# Changes to an antibody Fv against acylphosphatase

The target was acylphosphatase: MSDRPCRRFRVTGRVQGVWFRASTRREAERLGLSGRAVNLADGSVEVVAAGPQAALDALAAWLRRGPPMARVESVDAEDHPDPGMQGFETG

The starting Fv, with each chain numbered sequentially: VH: QVQLVQSGAEVKKPGASVKVSCKASGYTFTDYSIHWVRQAPGQGLEWMGRIAPQNGVAKYAPRLQDRVTMTRDTSTSTVYMELSSLRSEDTAVYYCARNNSSSGSYWGQGTTVTVSS VL: DVVMTQSPLSLPVTLGQPASISCKSSQSLLSGLGSYYLNWFQQRPGQSPRRLILWASKRVSGVPDRFSGSGSGTDFTLKISRVEAEDVGVYYCMQNLQITYTFGQGTRLEIK

The predicted pose of the binder on its target:
Amino acid sequence: MSDRPCRRFRVTGRVQGVWFRASTRREAERLGLSGRAVNLADGSVEVVAAGPQAALDALAAWLRRGPPMARVESVDAEDHPDPGMQGFETG
Amino acid sequence: QVQLVQSGAEVKKPGASVKVSCKASGYTFTDYSIHWVRQAPGQGLEWMGRIAPQNGVAKYAPRLQDRVTMTRDTSTSTVYMELSSLRSEDTAVYYCARNNSSSGSYWGQGTTVTVSS
Amino acid sequence: DVVMTQSPLSLPVTLGQPASISCKSSQSLLSGLGSYYLNWFQQRPGQSPRRLILWASKRVSGVPDRFSGSGSGTDFTLKISRVEAEDVGVYYCMQNLQITYTFGQGTRLEIK
């Protein structure tokens, strides 16, 4: 089955408890991306997004800044299988 | 085409430092972290750490964090790994690697560092 | 850190016969999206490692069909259906769920 382009981002820093996941959903929806943003046990946020390559690049740039109350230290990106989601969720 | 090209082999004495470079091309340098992995002769792979090239923030394996420093130069698309207070056990091949894709792996050719008296 | 344990560490195999390598993780590698963040690498003599399998079971483009990955939770397997001479080397599992990525000890595959 042919997959849409899809990336996994691991976002580190002060990124939990600062509306990061909700802000990421809002930005992903604006960009037409599907996927999910999830808090991980190590304090990072995992973002998996599927859609056009240009939209993924724009999301990556936004994640490096984050919402106003976040302090992003790093954004690690890698390929991910397209989970087939049609919207963007938070977990 | 993505390429990672590393600096040449090094011979060092115990107590010295070594700095290995990894020059990236064929992609937007600041979009992906660079990882360092080493392999002592006859041994397995050991993840040393990674650096996010956009802001230079690194995370190191706990066993090495007191001795390893990773930096980058965005103007030359180059990442550096420096290991200090070298011991004979640090004799290894050192690889840089970019975060993977389903189309393949992107690894440097490896840099042999030999620590001997 | 997530500890990755491989068995066997040495695997002599007759050409044309199957091979199976086990990898166990100290904690589940399941993501919130149902994917397992488990990778298999091959390192041929004198070469840099290359990834064969990602997400426990997805072959990287260009990897022969005789390689397959399976498993769930903490238990994963790499199988080679018919070993060929070019398959000689060391095989590593690696987890990338937690940022301190960790490798198994390696399994050396040799032709007897």
């Amino acid at each position: 089955m042919s997959d849409r382009p899809c990336r996994r981002f691991r976002v580190t820093g002060r990124v939990q408890g600062v509306w990061f996941r909700a802000s990421t959903r809002r930005e992903a929806e604006r960009l037409g991306l599907s996927g999910r943003a999830v808090n991980l046990a190590d304090g990072s946020v995992e973002v998996v997004a599927a859609g056009p390559q240009a939209a993924l690049d724009a999301l990556a740039a936004w994640l490096r800044r984050g919402p106003p109350m976040a302090r992003v230290e790093s954004v690690d990106a890698e390929d991910h299988p397209d989970p087939g989601m049609q919207g963007f969720e938070t977990g | 085409q993505v390429q990672l090209v590393q600096s040449g082999a090094e011979v060092k004495k115990p107590g010295a430092s070594v700095k290995v470079s990894c020059k990236a091309s064929g992609y937007t340098f600041t979009d992906y972290s660079i990882h360092w992995v080493r392999q002592a002769p006859g041994q397995g792979l050991e993840w040393m750490g990674r650096i996010a090239p956009q802001n230079g923030v690194a995370k190191y394996a706990p066993r090495l964090q007191d001795r390893v420093t990773m930096t980058r130069d965005t103007s030359t698309s180059t990442v550096y790994m420096e290991l200090s207070s070298l011991r004979s056990e640090d004799t290894a091949v050192y690889y840089c690697a970019r975060n993977n894709s389903s189309s393949g792996s992107y690894w440097g050719q490896g840099t042999t560092v030999t620590v001997s008296s | 850190d997530v500890v990755m344990t491989q068995s066997p560490l040495s695997l002599p195999v007759t050409l044309g016969q199957p091979a199976s390598i086990s990898c166990k993780s100290s904690q589940s590698l399941l993501s919130g999206l149902g994917s397992y963040y488990l990778n298999w690498f091959q390192q041929r003599p004198g070469q840099s490692p290359r990834r064969l399998i990602l997400w426990a079971s997805k072959r990287v483009s260009g990897v022969p069909d005789r390689f397959s990955g399976s498993g769930s939770g903490t238990d994963f397997t790499l199988k080679i259906s018919r070993v060929e001479a070019e398959d000689v080397g060391v095989y590593y599992c690696m987890q990338n769920l937690q940022i301190t990525y960790t490798f198994g000890q390696g399994t050396r595959l040799e032709i007897k």

Every structure and binding outcome here was computed, with no experimental measurement behind it.

## Light-chain loops near target R8 and R36

The first step was light N96Y, in CDR-L3. The asparagine hydrogen-bonded to target R8 through its backbone and to target E78 through its side chain. The change was predicted to make the Fv bind worse than the starting sequence, which stayed the parent. The variant could not be placed reliably on the target, so it is only an inference that a large ring suited this small polar site poorly.

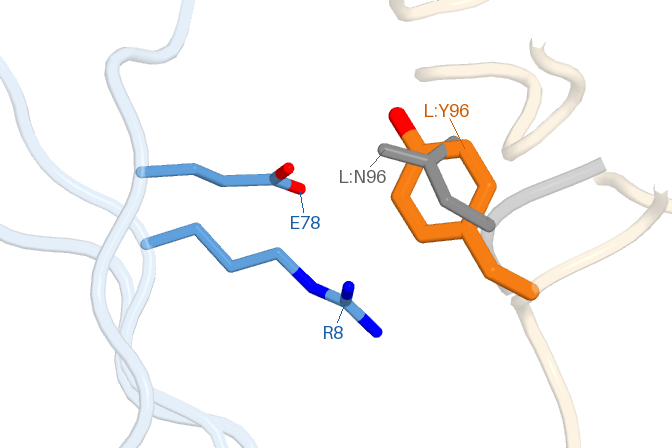
Light N96Y near target R8 and E78, with the old side chain in gray, the new one in orange and target residues in blue. Each close-up shows one of several predicted models, with close polar atoms joined by dashes; a bond that most other predictions lack is treated as absent in the text.

Light G32V changed a CDR-L1 glycine whose backbone hydrogen-bonded to target R36. This variant's predicted affinity sank below that of the parent sequence. No trustworthy binding geometry emerged. Valine branches right beside the backbone, and it may have disfavored a loop shape that glycine adopted easily.

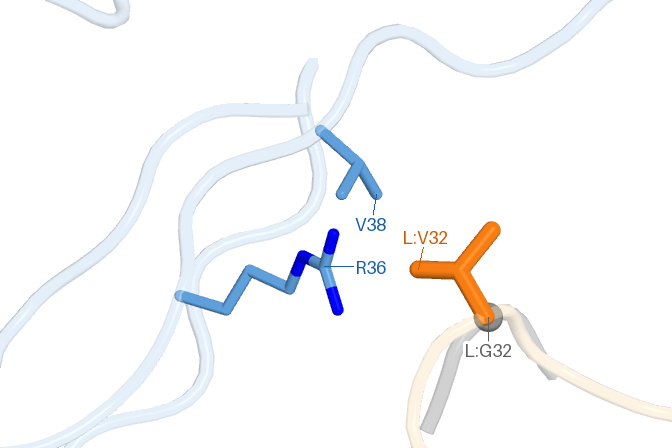
Light G32V with target R36 and V38.

## CDR-H1 and CDR-L1

Heavy S33D replaced a serine that hydrogen-bonded to target D76. With this change, expected affinity stayed about where it was, and the parent sequence was kept. The aspartate lay against target D76, like charge beside like charge, and heavy R50 lost its salt bridge to that residue. Gains elsewhere may have compensated, including a hydrogen bond from heavy N99 to target D76 and contact between heavy A52 and target S74.

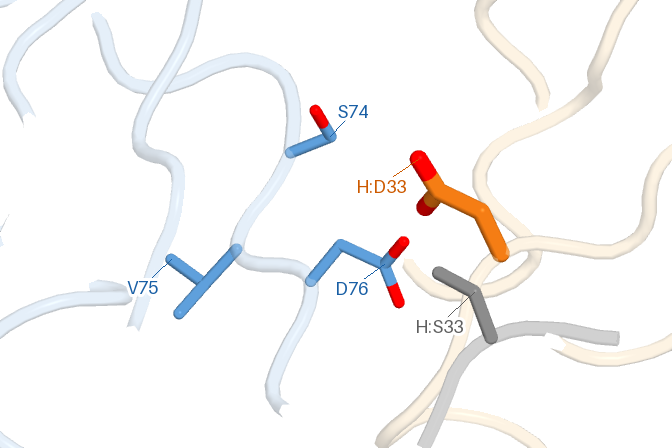
Heavy S33D with target S74, V75 and D76.

Next came heavy Y32P, at a tyrosine that rested against target A77. Compared with the parent sequence, the variant ranked lower for predicted binding. Its position on the target was uncertain. Proline restricts the backbone and lacks an amide hydrogen, so it may have distorted CDR-H1.

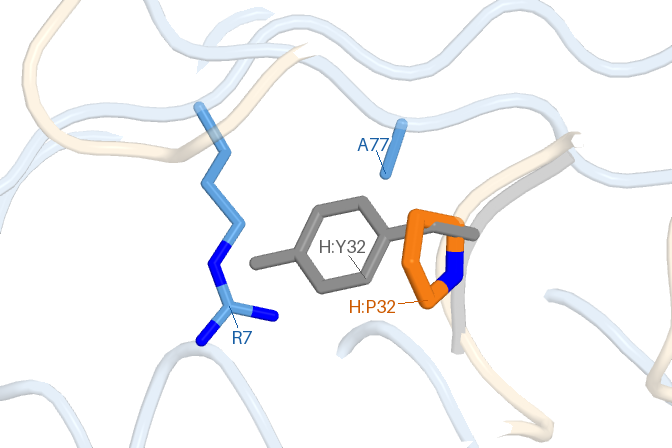
Heavy Y32P laid onto the parent's pose, with target R7 and A77.

Light G32K returned to the glycine whose backbone bonded to target R36. With lysine there, modelled binding was roughly maintained, and the change was not carried forward. The hydrogen bond gave way to contact with target V38. The long aliphatic stem of lysine can lie against a valine, which perhaps offset the loss in this setting.

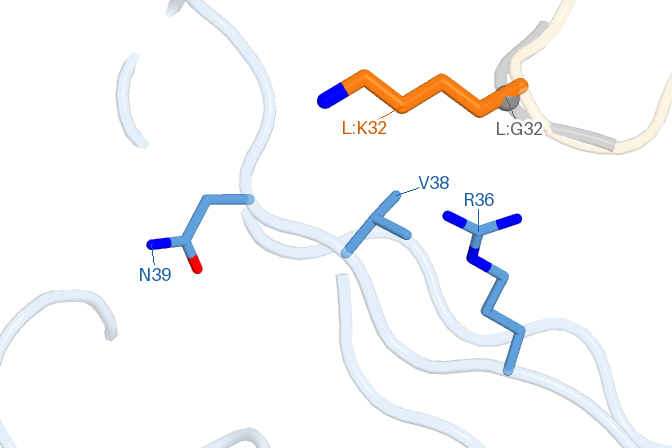
Light G32K with target R36, V38 and N39.

Heavy S33N put an amide in place of the hydroxyl that bonded to target D76. The prediction was that this made the Fv bind worse than the parent sequence. There was no dependable complex to inspect. Size alone would not explain the result, because the similarly sized aspartate had been tolerated; the arrangement of hydrogen-bonding groups may also have mattered.

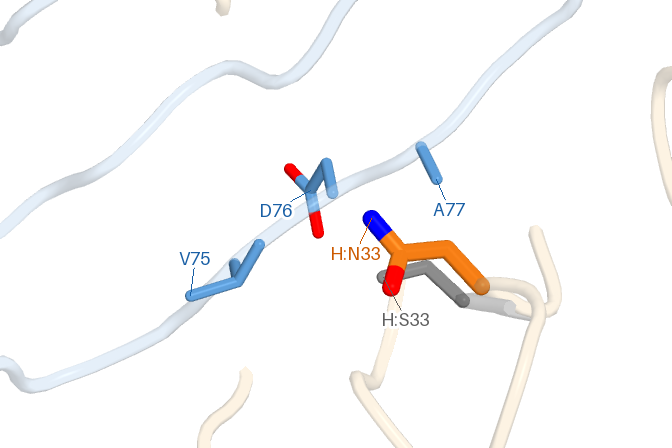
Heavy S33N laid onto the parent's pose, with target V75, D76 and A77.

Heavy D31N changed an aspartate that formed a salt bridge with target R64 and also sat close to the negatively charged target D57. The variant's predicted affinity rose above the parent's, and it became the new parent sequence. The asparagine gave up the salt bridge and hydrogen-bonded to target D57. An amide keeps nearly the shape of a carboxylate but can donate a hydrogen bond, and turning a repulsion into an attraction apparently outweighed the lost ion pair.

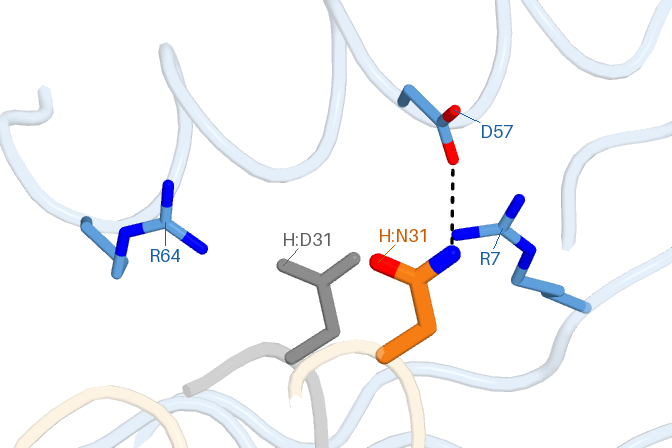
Heavy D31N with target R7, D57 and R64.

Light G32K was then tried alongside heavy N31, in a parent where the glycine backbone still bonded to target R36. With the change, computed affinity decreased. Lysine again traded that bond for contact with target V38, but now light L54 also lost touch with target P81, and light I99 with target R10. Those extra losses may explain why a change that had been neutral in one parent was costly in another.

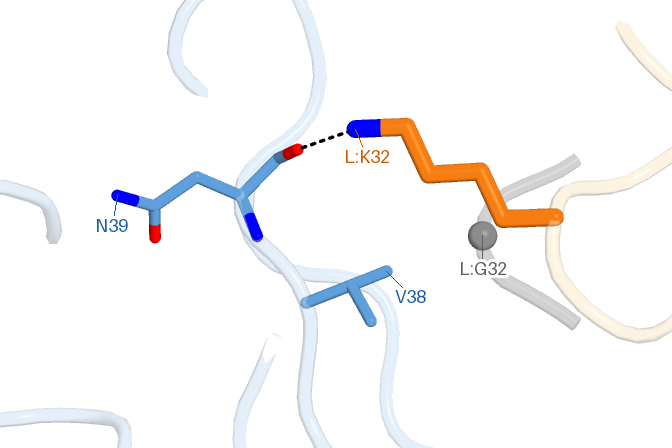
Light G32K with target V38 and N39.

## The light chain at target E46 and H80

Light Y37V changed a CDR-L1 tyrosine that lay against target R8 and H80 and hydrogen-bonded to target E46 and H80. Set against the parent sequence, the variant ranked far lower for predicted binding. It yielded no convincing arrangement of the complex. Valine is short and has no hydroxyl, so it probably could replace neither the ring's packing nor its polar bonds.

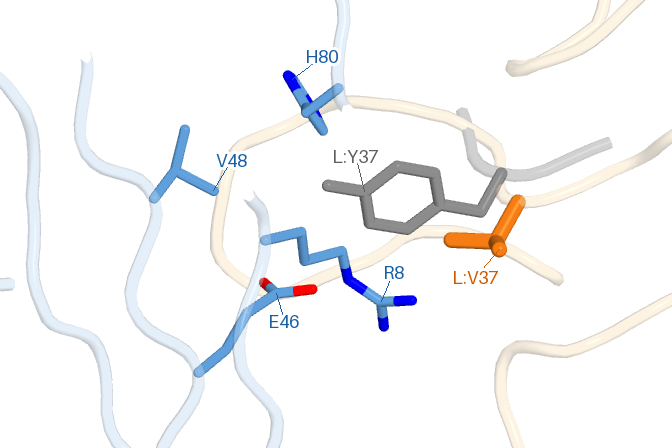
Light Y37V with target R8, E46, V48 and H80.

Light Y37D put a carboxylate where the same tyrosine had met target R8, E46 and H80. With aspartate in place, predicted binding was reduced. The new contacts could not be established. An acid might in principle pair with target R8, but this one probably lacked the reach, and it risked repelling target E46.

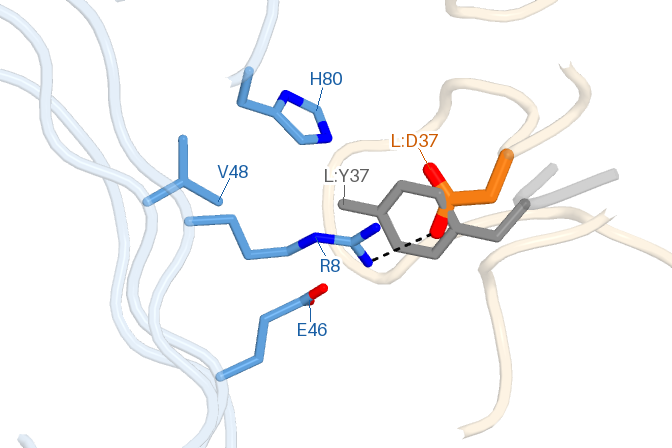
Light Y37D with target R8, E46, V48 and H80.

## The heavy chain along target S74 to D79

The next step was heavy Y32N. In the current parent sequence, the tyrosine contacted target R7, E78 and D79 and hydrogen-bonded to the last of these. The change made no clear difference to predicted binding and was not kept. The asparagine only grazed target D79, and the Fv shifted. Heavy S33 exchanged its bonds to target D76 and A77 for bonds to D79, heavy R50 reached target E78, and heavy N31 lost its bond to target D57. This rearrangement seemed to cover for the missing ring, suggesting that proline's earlier cost had more to do with the backbone.

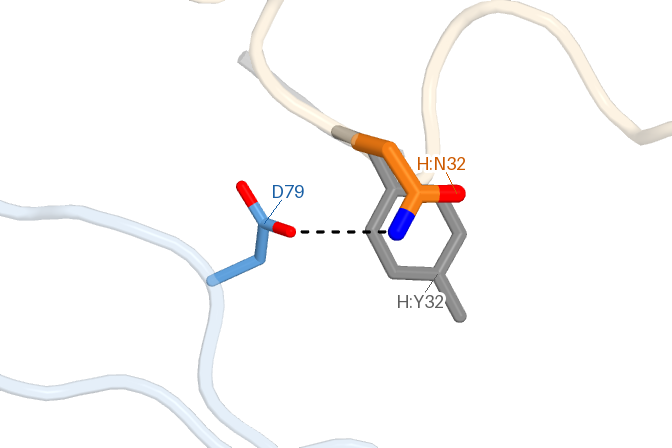
Heavy Y32N near target D79, with the parent laid onto the new pose.

Heavy R98H, in CDR-H3, replaced an arginine that formed a salt bridge with target D79. The variant's expected affinity stayed about level with that of the parent sequence, which was retained. Histidine made no lasting target contact, and heavy Y32 lost its hydrogen bond to target D79. However, heavy N99 gained a main-chain bond with that residue and heavy N31 met target R7, which plausibly balanced the losses.

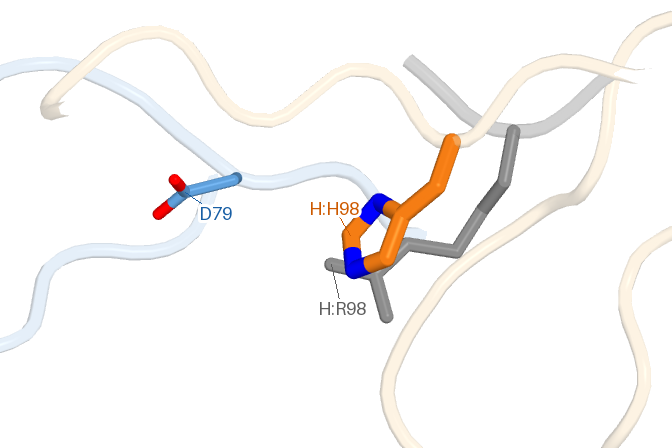
Heavy R98H with target D79.

Heavy R50K changed a CDR-H2 arginine that hydrogen-bonded to target S74 and lay against target D76 in a salt bridge. With the swap, predicted affinity fell sharply. The variant had no well-defined placement on the target. Lysine kept the charge, so the likely requirement was the reach of arginine and its flat guanidinium group, which can bond to neighboring residues at once.

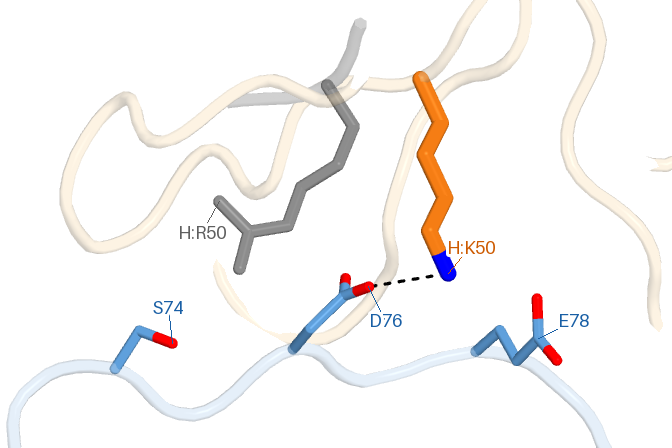
Heavy R50K with target S74, D76 and E78.

Heavy S33I revisited the serine, which in this parent bonded to target D76 and paired backbone to backbone with target A77. Relative to the parent sequence, the variant ranked far lower for computed binding. No reliable structure showed where the isoleucine went. With the two main chains so close, a branched hydrophobic group may have crowded the site while offering target D76 no polar partner.

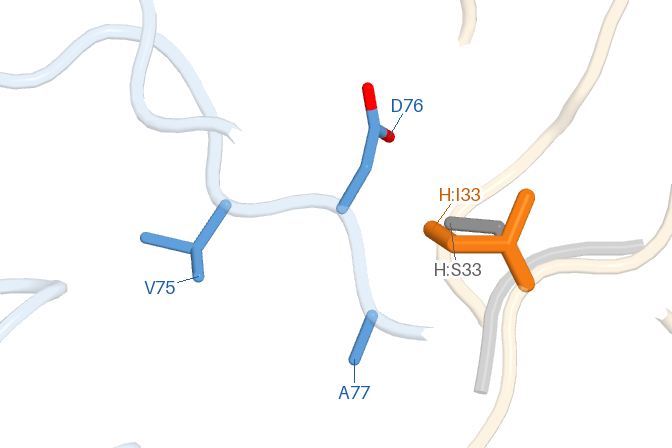
Heavy S33I laid onto the parent's pose, with target V75, D76 and A77.

## The light chain around target R8

Light Y37L put leucine in place of the tyrosine that contacted target R8 and bonded to target E46 and H80. With this change applied, modelled binding was reduced, and the bound geometry was left unresolved. Taken together with valine and aspartate, the result suggested that neither hydrophobicity nor polarity was enough alone. Tyrosine supplied both a flat face and a hydroxyl at its far end.

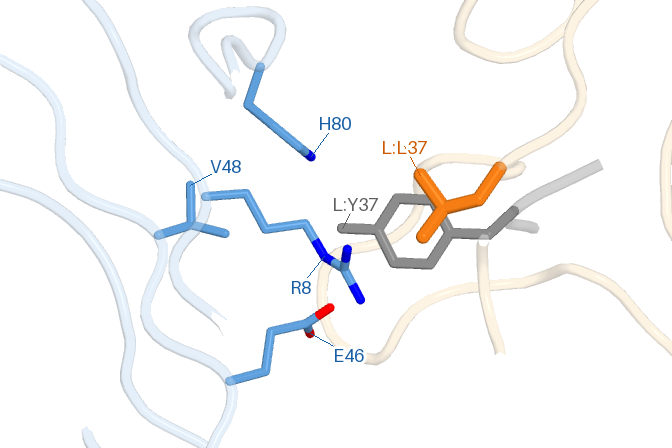
Light Y37L with target R8, E46, V48 and H80.

Light N96W changed an asparagine whose backbone, in this parent sequence, hydrogen-bonded to target R8 and R10. Tryptophan was predicted to make the Fv bind worse. It preserved those backbone bonds and added packing against target R8 and E78, so the contacts did not explain the drop. As with tyrosine here, fitting a bulky ring among charged residues may have carried a cost.

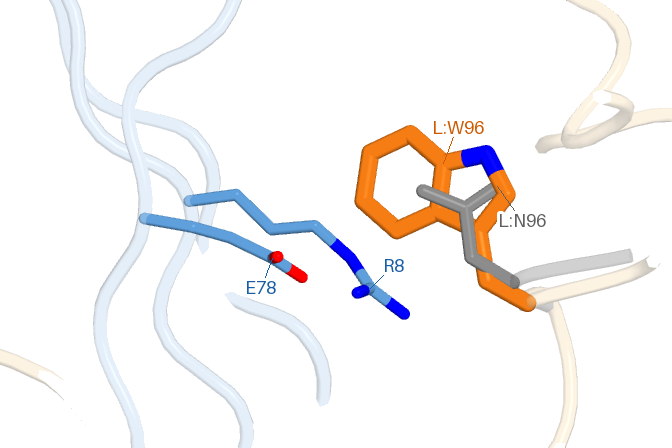
Light N96W with target R8 and E78.

## CDR-H2 and CDR-L3

Heavy Q54Y changed a CDR-H2 glutamine that leaned on R64, in a target helix. The variant's predicted affinity rose far above the parent's, and it took over as the parent sequence, with heavy N31 retained. Tyrosine kept the contact with target R64, added packing against target V75 and hydrogen-bonded to that valine's backbone. Heavy V57 also met target E73, although heavy N31 lost its bond to target D57. The gain probably came from a rigid ring spanning helix and strand while its hydroxyl found a main-chain partner.

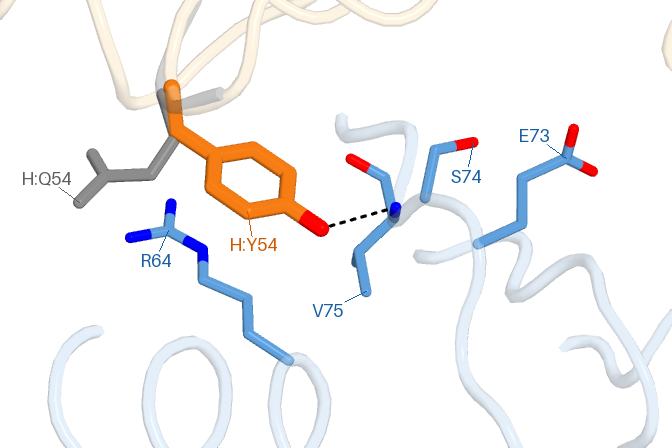
Heavy Q54Y with target R64, E73, S74 and V75.

Light I99K replaced a CDR-L3 isoleucine that touched target R10 and T12. With lysine there, expected affinity increased, and the change was carried forward. It still lay against target R10 and now reached target D42 in place of T12. Elsewhere, heavy S101 gained contact with target D79, heavy R50 came near the like-charged target R10, and heavy S33 and V57 lost packing against target D76 and E73, respectively. A positive charge near the acidic target D42 may have helped, though no salt bridge appeared there.

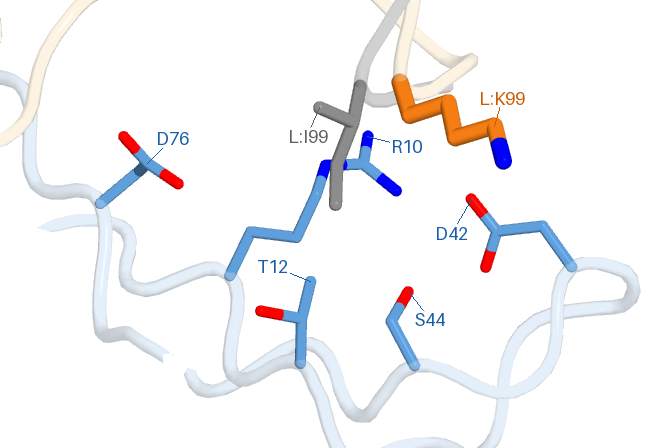
Light I99K with target R10, T12, D42, S44 and D76.

## The whole interface

The best design carried heavy D31N, heavy Q54Y and light I99K. It ranked far above the start for predicted binding, and its interface was modelled with confidence.

The final sequence: VH: QVQLVQSGAEVKKPGASVKVSCKASGYTFTNYSIHWVRQAPGQGLEWMGRIAPYNGVAKYAPRLQDRVTMTRDTSTSTVYMELSSLRSEDTAVYYCARNNSSSGSYWGQGTTVTVSS VL: DVVMTQSPLSLPVTLGQPASISCKSSQSLLSGLGSYYLNWFQQRPGQSPRRLILWASKRVSGVPDRFSGSGSGTDFTLKISRVEAEDVGVYYCMQNLQKTYTFGQGTRLEIK

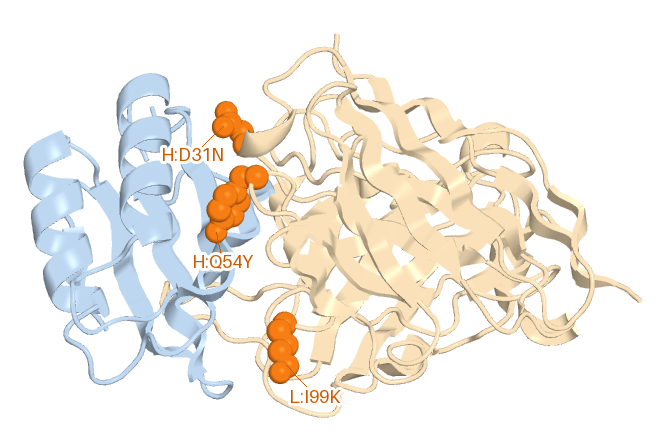
The final complex, with the target in pale blue, the binder in pale orange and the side chains that differ from the start as orange spheres.

Along the target strand from E73 to D79, the predictions favored arginine at heavy 50 to pair with target D76, and a small serine at heavy 33, where the backbones met. Aspartate was tolerated at heavy 33, while asparagine and especially isoleucine were disfavored. On the light chain, the predictions favored tyrosine at 37 for target R8, E46 and H80, glycine at 32 beside target R36, and a compact asparagine at 96.

The predicted gains came from a neutral amide at heavy 31 near target D57, a hydrogen-bonding aromatic at heavy 54 between target R64 and V75, and a long basic side chain at light 99 near target D42. Heavy 32 and 98 were more forgiving, accepting asparagine and histidine, respectively, as nearby contacts rearranged. The predictions argued against proline at heavy 32, valine or lysine at light 32, large rings at light 96, shorter side chains at light 37, and treating lysine as a stand-in for arginine at heavy 50.